Mutating a minibinder against an SMP domain-containing protein

The target is an SMP domain-containing protein from Pentapetalae, possibly just one domain of it: MSQEQPQRPQANQFPEATENHASDPGLVLDKNAITIGEALETSALTRAGDKPLDQSDAAAIQAAEMRATGKNQTEPGGLGAMAQSAATRNTRTMPLQKTTLADVVSGAREKLGADKAVTREDAERVIGAELRNKDDMKTTPGGVAGSMAAAATLNQKTKSG

The starting minibinder has 78 residues: SRELLRMMREVFARARGMSEEEIEEAMEDIIEKLVALGMSRSSAILKLVVFIEEEGLSQELLEKAEKIREDHIAEVNQ

Here is the predicted structure of the unmutated complex.
Amino acid sequence: MSQEQPQRPQANQFPEATENHASDPGLVLDKNAITIGEALETSALTRAGDKPLDQSDAAAIQAAEMRATGKNQTEPGGLGAMAQSAATRNTRTMPLQKTTLADVVSGAREKLGADKAVTREDAERVIGAELRNKDDMKTTPGGVAGSMAAAATLNQKTKSG
Amino acid sequence: SRELLRMMREVFARARGMSEEEIEEAMEDIIEKLVALGMSRSSAILKLVVFIEEEGLSQELLEKAEKIREDHIAEVNQ
């Protein structure tokens, strides 16, 4: 529980952090756009979601949270911290007692401190985070990166002319 | 839920024998069930797309699901 800088509220961030939104101007006011929270919740309903949460899942969720909040670190007690804690505990937990990906990302919309439409850049950051923790260098079908990528593609198709 | 995933697997196991119109109708039925469970329509279609990718189903099925979303958004914006 070591915190050098215990920051709870994301609302006190500099305007530049909120302006780190991807330059995808069609997604800001589009109520049909799929959000990061919605993409994370989609992984709760997949076969990948039923599997024990591992370090690659935690890294992906952490990246997604940072994209959603516009911050360069996870929130204490937030979704990313919960995912990291679960991944660590799972290494020493009996298989039937392990926390699943679904357990953590269910209700992600309410667990995130902020949310936004998924952009291509968001998905790429989450894919990279997942891959850095995978020996086979492949994202998990139905997992966090895959759900983010699908959401980004759907959001782009809505705005492609 | 596990029942929803089982239903989706059963529908798409039969997809090879279905016409394009039958597939589209089946996808709409799945979407309606997901919406009835509290998903937005966009989230339901995302779930369908992710399921298609997770099961390794055809690109044609994926494109059809994406088209359903595009058509709905165009219809709502009329």

All structures and binding outcomes here are computer predictions, not measurements.

Does R69->L, in the binder's fourth helix, help or harm? It harms predicted binding greatly, so the starting design remains the baseline, the best so far. Arginine hydrogen-bonds to the target's T158 and the backbone of N32 and L154. Leucine only rests against L154 and T158, which seems too little to replace what the larger side chain supplies.

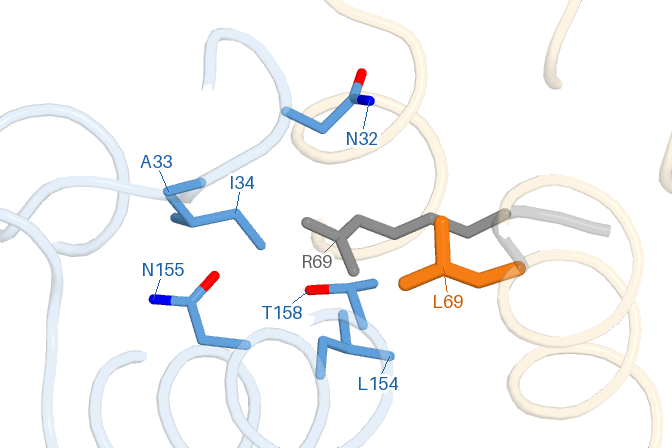
R69->L near target N32, L154 and T158, with the old side chain gray, the new one orange and target residues blue. Throughout, dashed lines are the polar contacts of just the one model drawn; only those that persist from model to model count as bonds in the text.

What is the verdict on E54->Q in the third helix together with I73->V in the fourth? A major hindrance to predicted binding. In the baseline, E54 nestles among target T46, R47, P141 and G142 and hydrogen-bonds to the backbone of R47 and A48, while I73 meets target N32 and T158. The variant cannot be placed reliably on the target, and this trial cannot separate the two mutations.

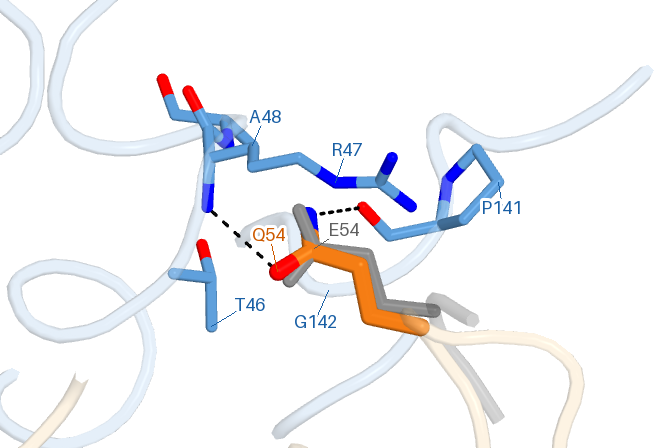
E54->Q with target T46, R47, A48, P141 and G142.

Is K47->Q, in the third helix, a gain, a loss or a wash? A predicted gain, and it joins the baseline. Both side chains lie against target T42 and L45, but the hydrogen bond moves from the backbone of L45 to that of T42. Shedding a positive charge may suit this uncharged patch.

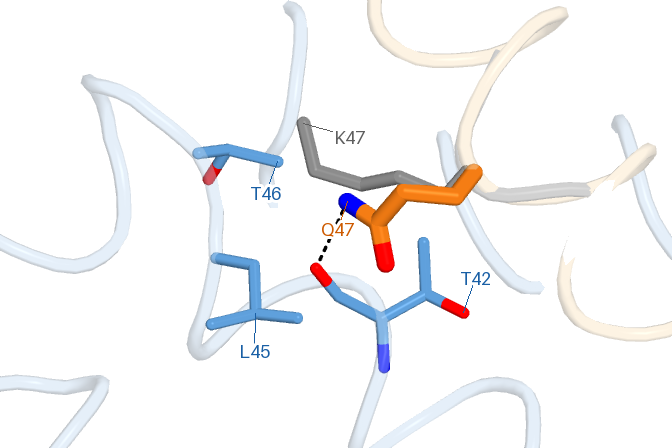
K47->Q with target T42, L45 and T46.

Can E54->V with E70->K be regarded as beneficial? No, the pair is predicted to be detrimental. Valine keeps only the contact with target P141, and its side chain cannot make glutamate's hydrogen bonds. In the fourth helix, K70 scarcely reaches target K157, where E70 rested. The binder's Q47 also loses hold of target T42, so several changes could contribute.

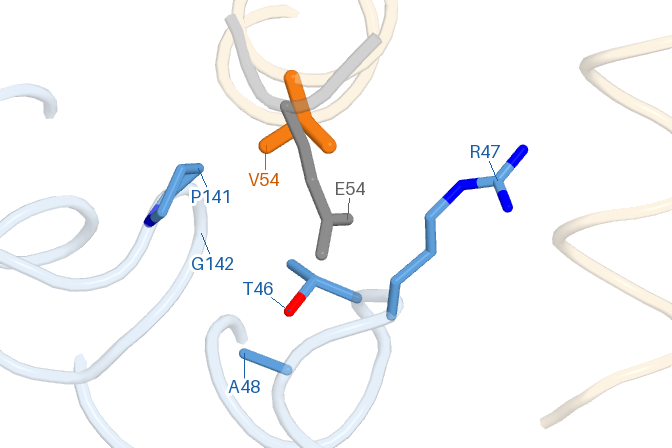
E54->V with target T46, R47, A48, P141 and G142.

Suppose E54->S is introduced alone: what happens to binding? It is expected to weaken sharply. Serine only grazes target T46, P141 and G142, and the hydrogen bonds to the backbone of R47 and A48 disappear. The site appears to need both glutamate's reach and its carboxylate, a good partner for backbone NH groups.

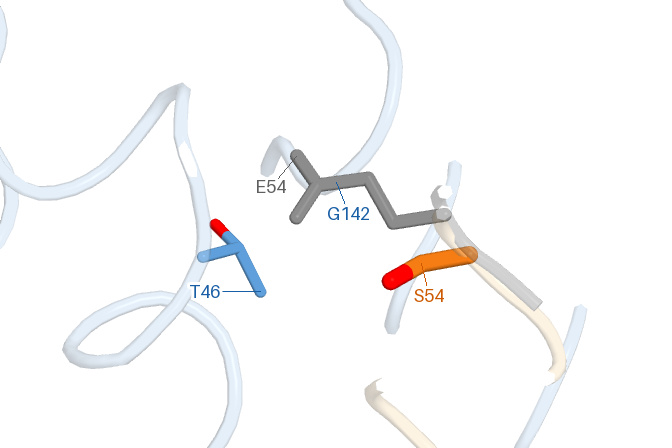
E54->S with target T46 and G142, the old binder overlaid on the new pose.

Is L46->M, in the third helix, an improvement over the baseline? No, it is predicted to be a long step backward. Leucine sits in a largely nonpolar pocket of target I34, A39, T42, A150, A151 and L154. Methionine trades A150 for S147, while the binder's S42 and V50 lose their packing against target I34 and S147, respectively. The longer, more flexible chain may unsettle its neighbours.

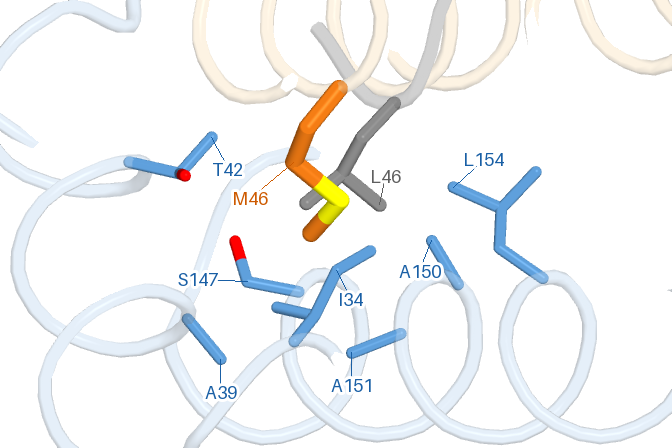
L46->M among target I34, A39, T42, S147, A150, A151 and L154.

Does R69->I help or harm? It harms predicted binding. Isoleucine touches target L154 and T158 but gives up the hydrogen bonds to the backbone of N32 and L154. As with leucine, a branched aliphatic side chain seems to offer too little in return.

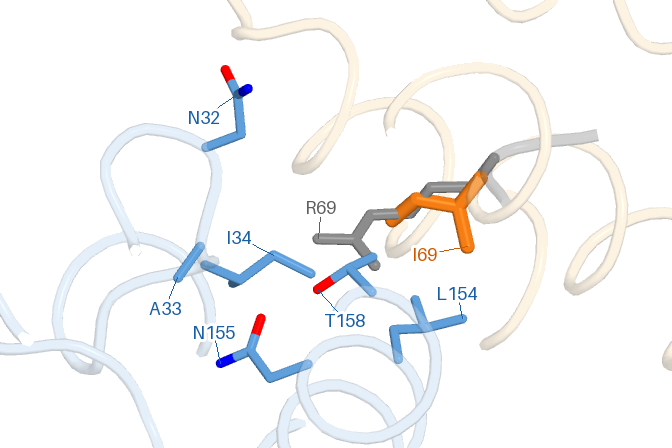
R69->I near target N32, L154 and T158.

Are S1->R and E55->N together a help, a hindrance or neither? A large hindrance, by the prediction. The binder's first residue only brushes target L45 either way. In the third helix, N55 makes a hydrogen bond to target R47 where E55 made a salt bridge. Losing that charge pair is a plausible cause, though neither mutation is tested alone.

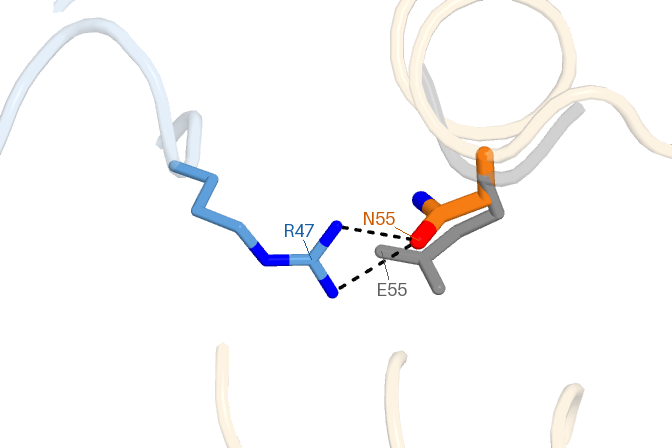
E55->N beside target R47.

A quick check on Q47->L: gain, loss or wash? A predicted wash, so Q47 stays. Leucine still lies against target T42 and L45 without the hydrogen bond, and the binder's M39 now meets L45 too. That bond looks replaceable, which fits the idea that the earlier gain comes from removing lysine.

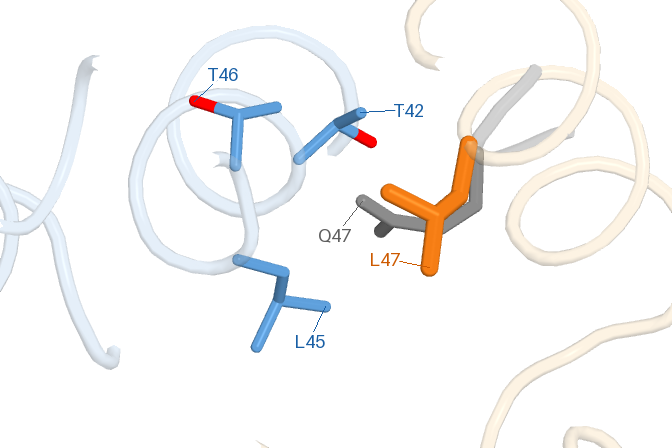
Q47->L with target T42, L45 and T46.

Is E54->K combined with R69->Y beneficial for engaging the target? No, it is computed to be detrimental. K54 loses glutamate's hydrogen bonds and brings a positive charge close to target R47. Y69 keeps a bond to the backbone of target N32 and spreads across I34, L154 and T158. Lysine is the likelier culprit, given the other results at 54, but tyrosine's own effect is unknown.

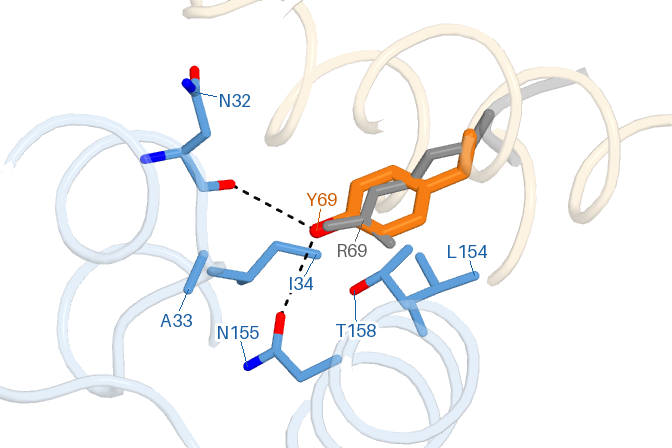
R69->Y near target N32, I34, L154 and T158.

Suppose L5->R in the first helix and H72->Y in the fourth arrive together: what happens? Binding is expected to improve, and both enter the baseline. Leucine simply leans on target L45 and T46, whereas arginine hydrogen-bonds to their backbone, lies along T46 and R47, and forms a salt bridge with D50. Y72 just grazes target N32, where H72 had no lasting contact. The contacts point toward R5, but the gain belongs to the pair.

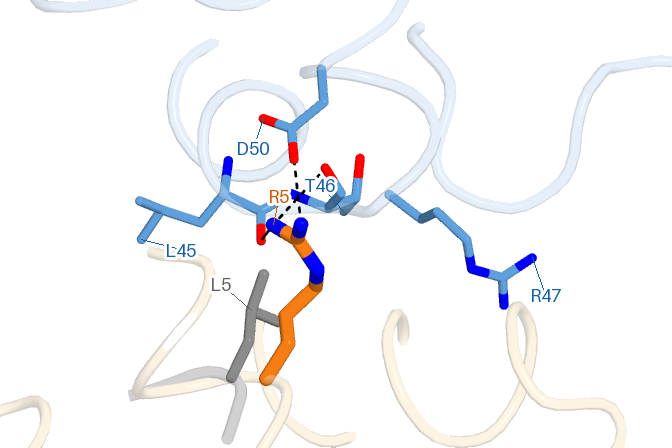
L5->R with target L45, T46, R47 and D50.

Is the variant with L46->H and E70->R an improvement? No, it is predicted to be on par, and neither mutation is kept. Histidine retains leucine's pocket contacts and adds hydrogen bonds to target T42 and the backbone of S147, perhaps offsetting the cost of burying a polar ring. R70 loses the contact with target K157. The two mutations could each be neutral, or could cancel.

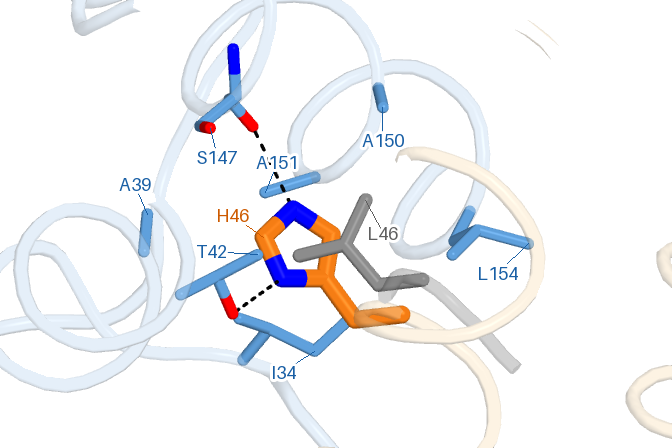
L46->H among target I34, A39, T42, S147, A150, A151 and L154.

Does I73->V by itself help or harm? Neither, really, in the prediction, so I73 stays. The shorter valine lets go of target N32 but still reaches T158. This suggests that E54->Q drives the earlier loss when the two are paired, although the baseline has since changed.

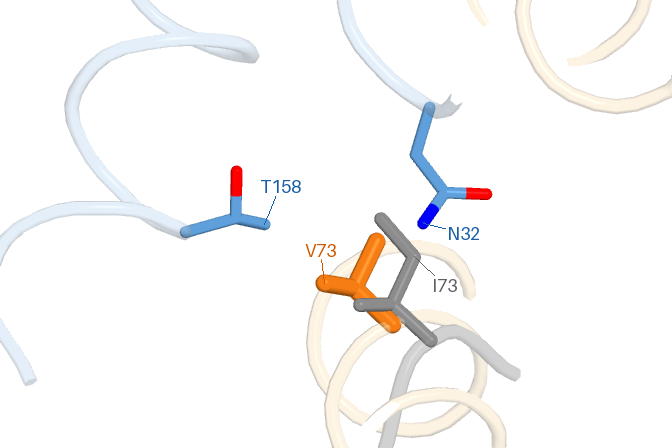
I73->V with target N32 and T158.

What is the verdict on R2->H, in the first helix? Neither a help nor a hindrance to predicted binding, and R2 remains. Histidine gives up the salt bridge to target D50 and finds no stable partner. With the binder's R5 also pairing with D50, that bridge may be redundant.

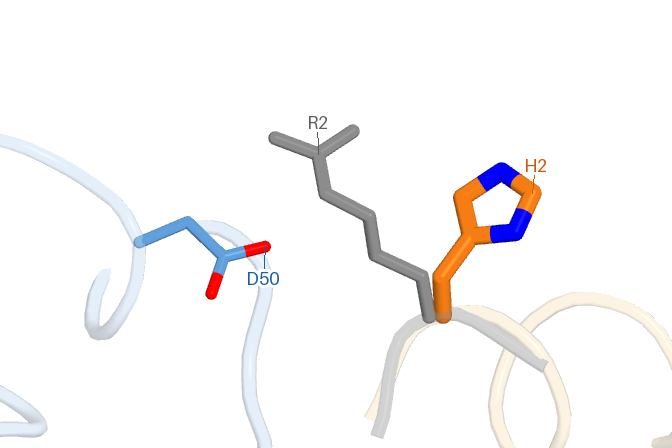
R2->H beside target D50.

Is R69->F a gain, a loss or a wash? A predicted gain, and it is carried forward. Phenylalanine forfeits all of arginine's hydrogen bonds but covers target I34 as well as L154 and T158. Elsewhere, the binder's Y72 gains a hydrogen bond to target N32, and its R2 parts from target D50. Leucine and isoleucine, tried on earlier baselines, do not reach I34, so the broad ring may fill this surface better.

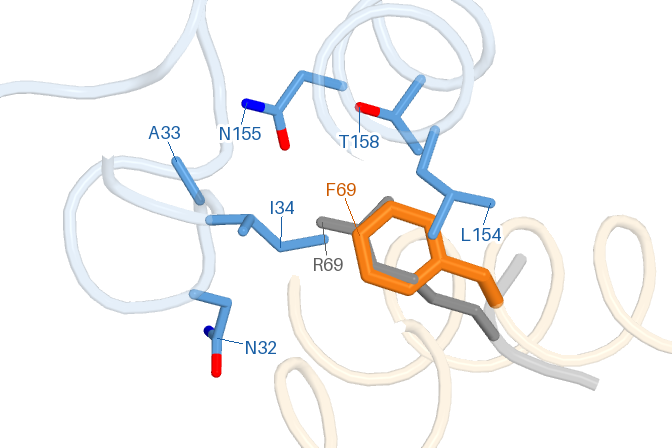
R69->F near target N32, I34, L154 and T158.

Can L46->W be regarded as beneficial? No, it is predicted to be severely detrimental. No trustworthy bound arrangement emerges, so there are no new contacts to read. Tryptophan is probably too bulky for the pocket that leucine fills between target I34, A39, T42, A150, A151 and L154.

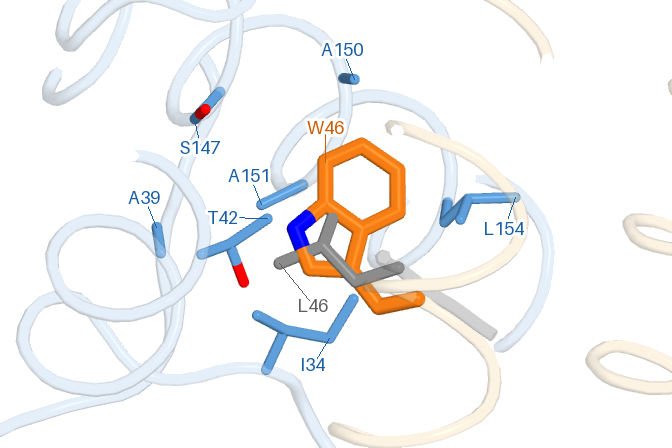
L46->W with target I34, A39, T42, S147, A150, A151 and L154.

Suppose S1->L is introduced at the binder's N-terminus: what happens to binding? It is expected to weaken, so S1 stays. Leucine settles against target L45, which serine hardly reaches, and the binder's R2 regains its salt bridge with target D50. These added contacts do not explain the loss.

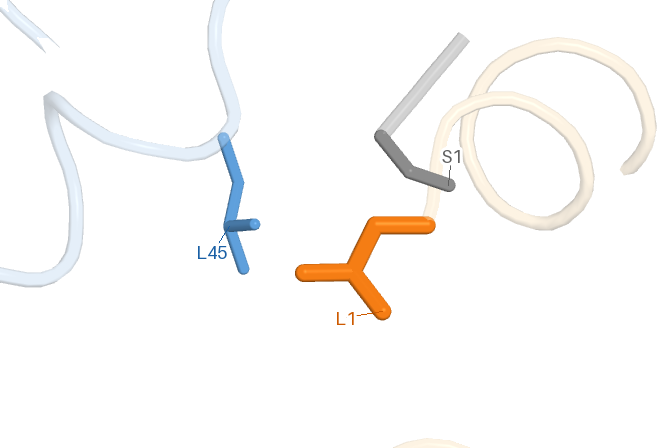
S1->L beside target L45.

Is E66->Q, in the fourth helix, an improvement over the baseline? No, its predicted binding is on par, and E66 is retained. Glutamine still rests against target L154 and K157 but loses the salt bridge to K157, suggesting that this charge pair contributes little.

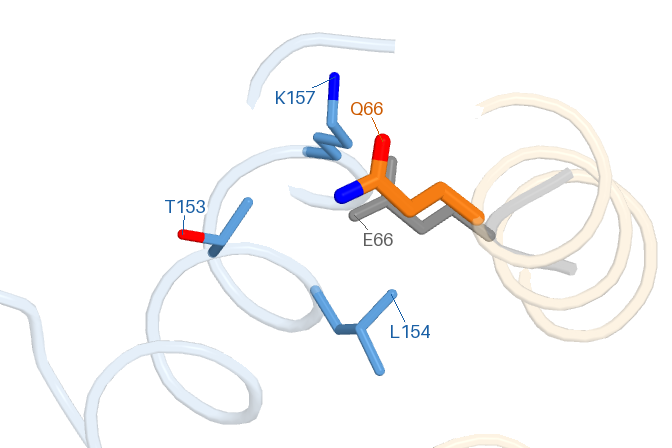
E66->Q with target T153, L154 and K157.

The best design overall carries L5->R, K47->Q, R69->F and H72->Y, and is predicted to bind far better than the start: SRELRRMMREVFARARGMSEEEIEEAMEDIIEKLVALGMSRSSAILQLVVFIEEEGLSQELLEKAEKIFEDYIAEVNQ

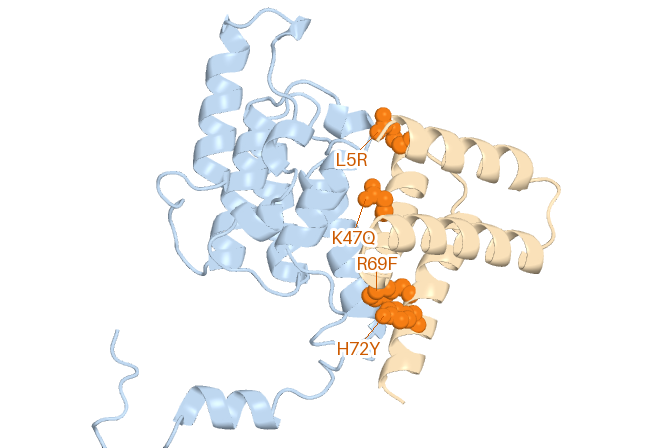
The final complex, with the target pale blue, the binder pale orange and side chains that differ from the start as orange spheres.

The predictions favor a binder anchored by positions 46 and 54 of its third helix. Leucine at 46 suits the pocket around target A39, A150 and A151; histidine is tolerated alongside E70->R, but methionine and tryptophan are best avoided. Position 54 favors glutamate, bonded to the backbone of target R47 and A48, and every variant replacing it fares worse. Glutamate at 55, opposite target R47, also looks worth keeping, though that evidence comes from a paired mutation. At 47, uncharged glutamine or leucine is preferred to lysine.

Around this core, the predictions favor phenylalanine at 69 to span target I34, L154 and T158, and disfavor leucine or isoleucine there. They also favor the combination of arginine at 5, reaching target D50 and the nearby backbone, with tyrosine at 72 beside target N32. Binder positions 2, 66 and 73 tolerate the substitutions tried singly, while leucine at position 1 is best avoided despite its extra contact.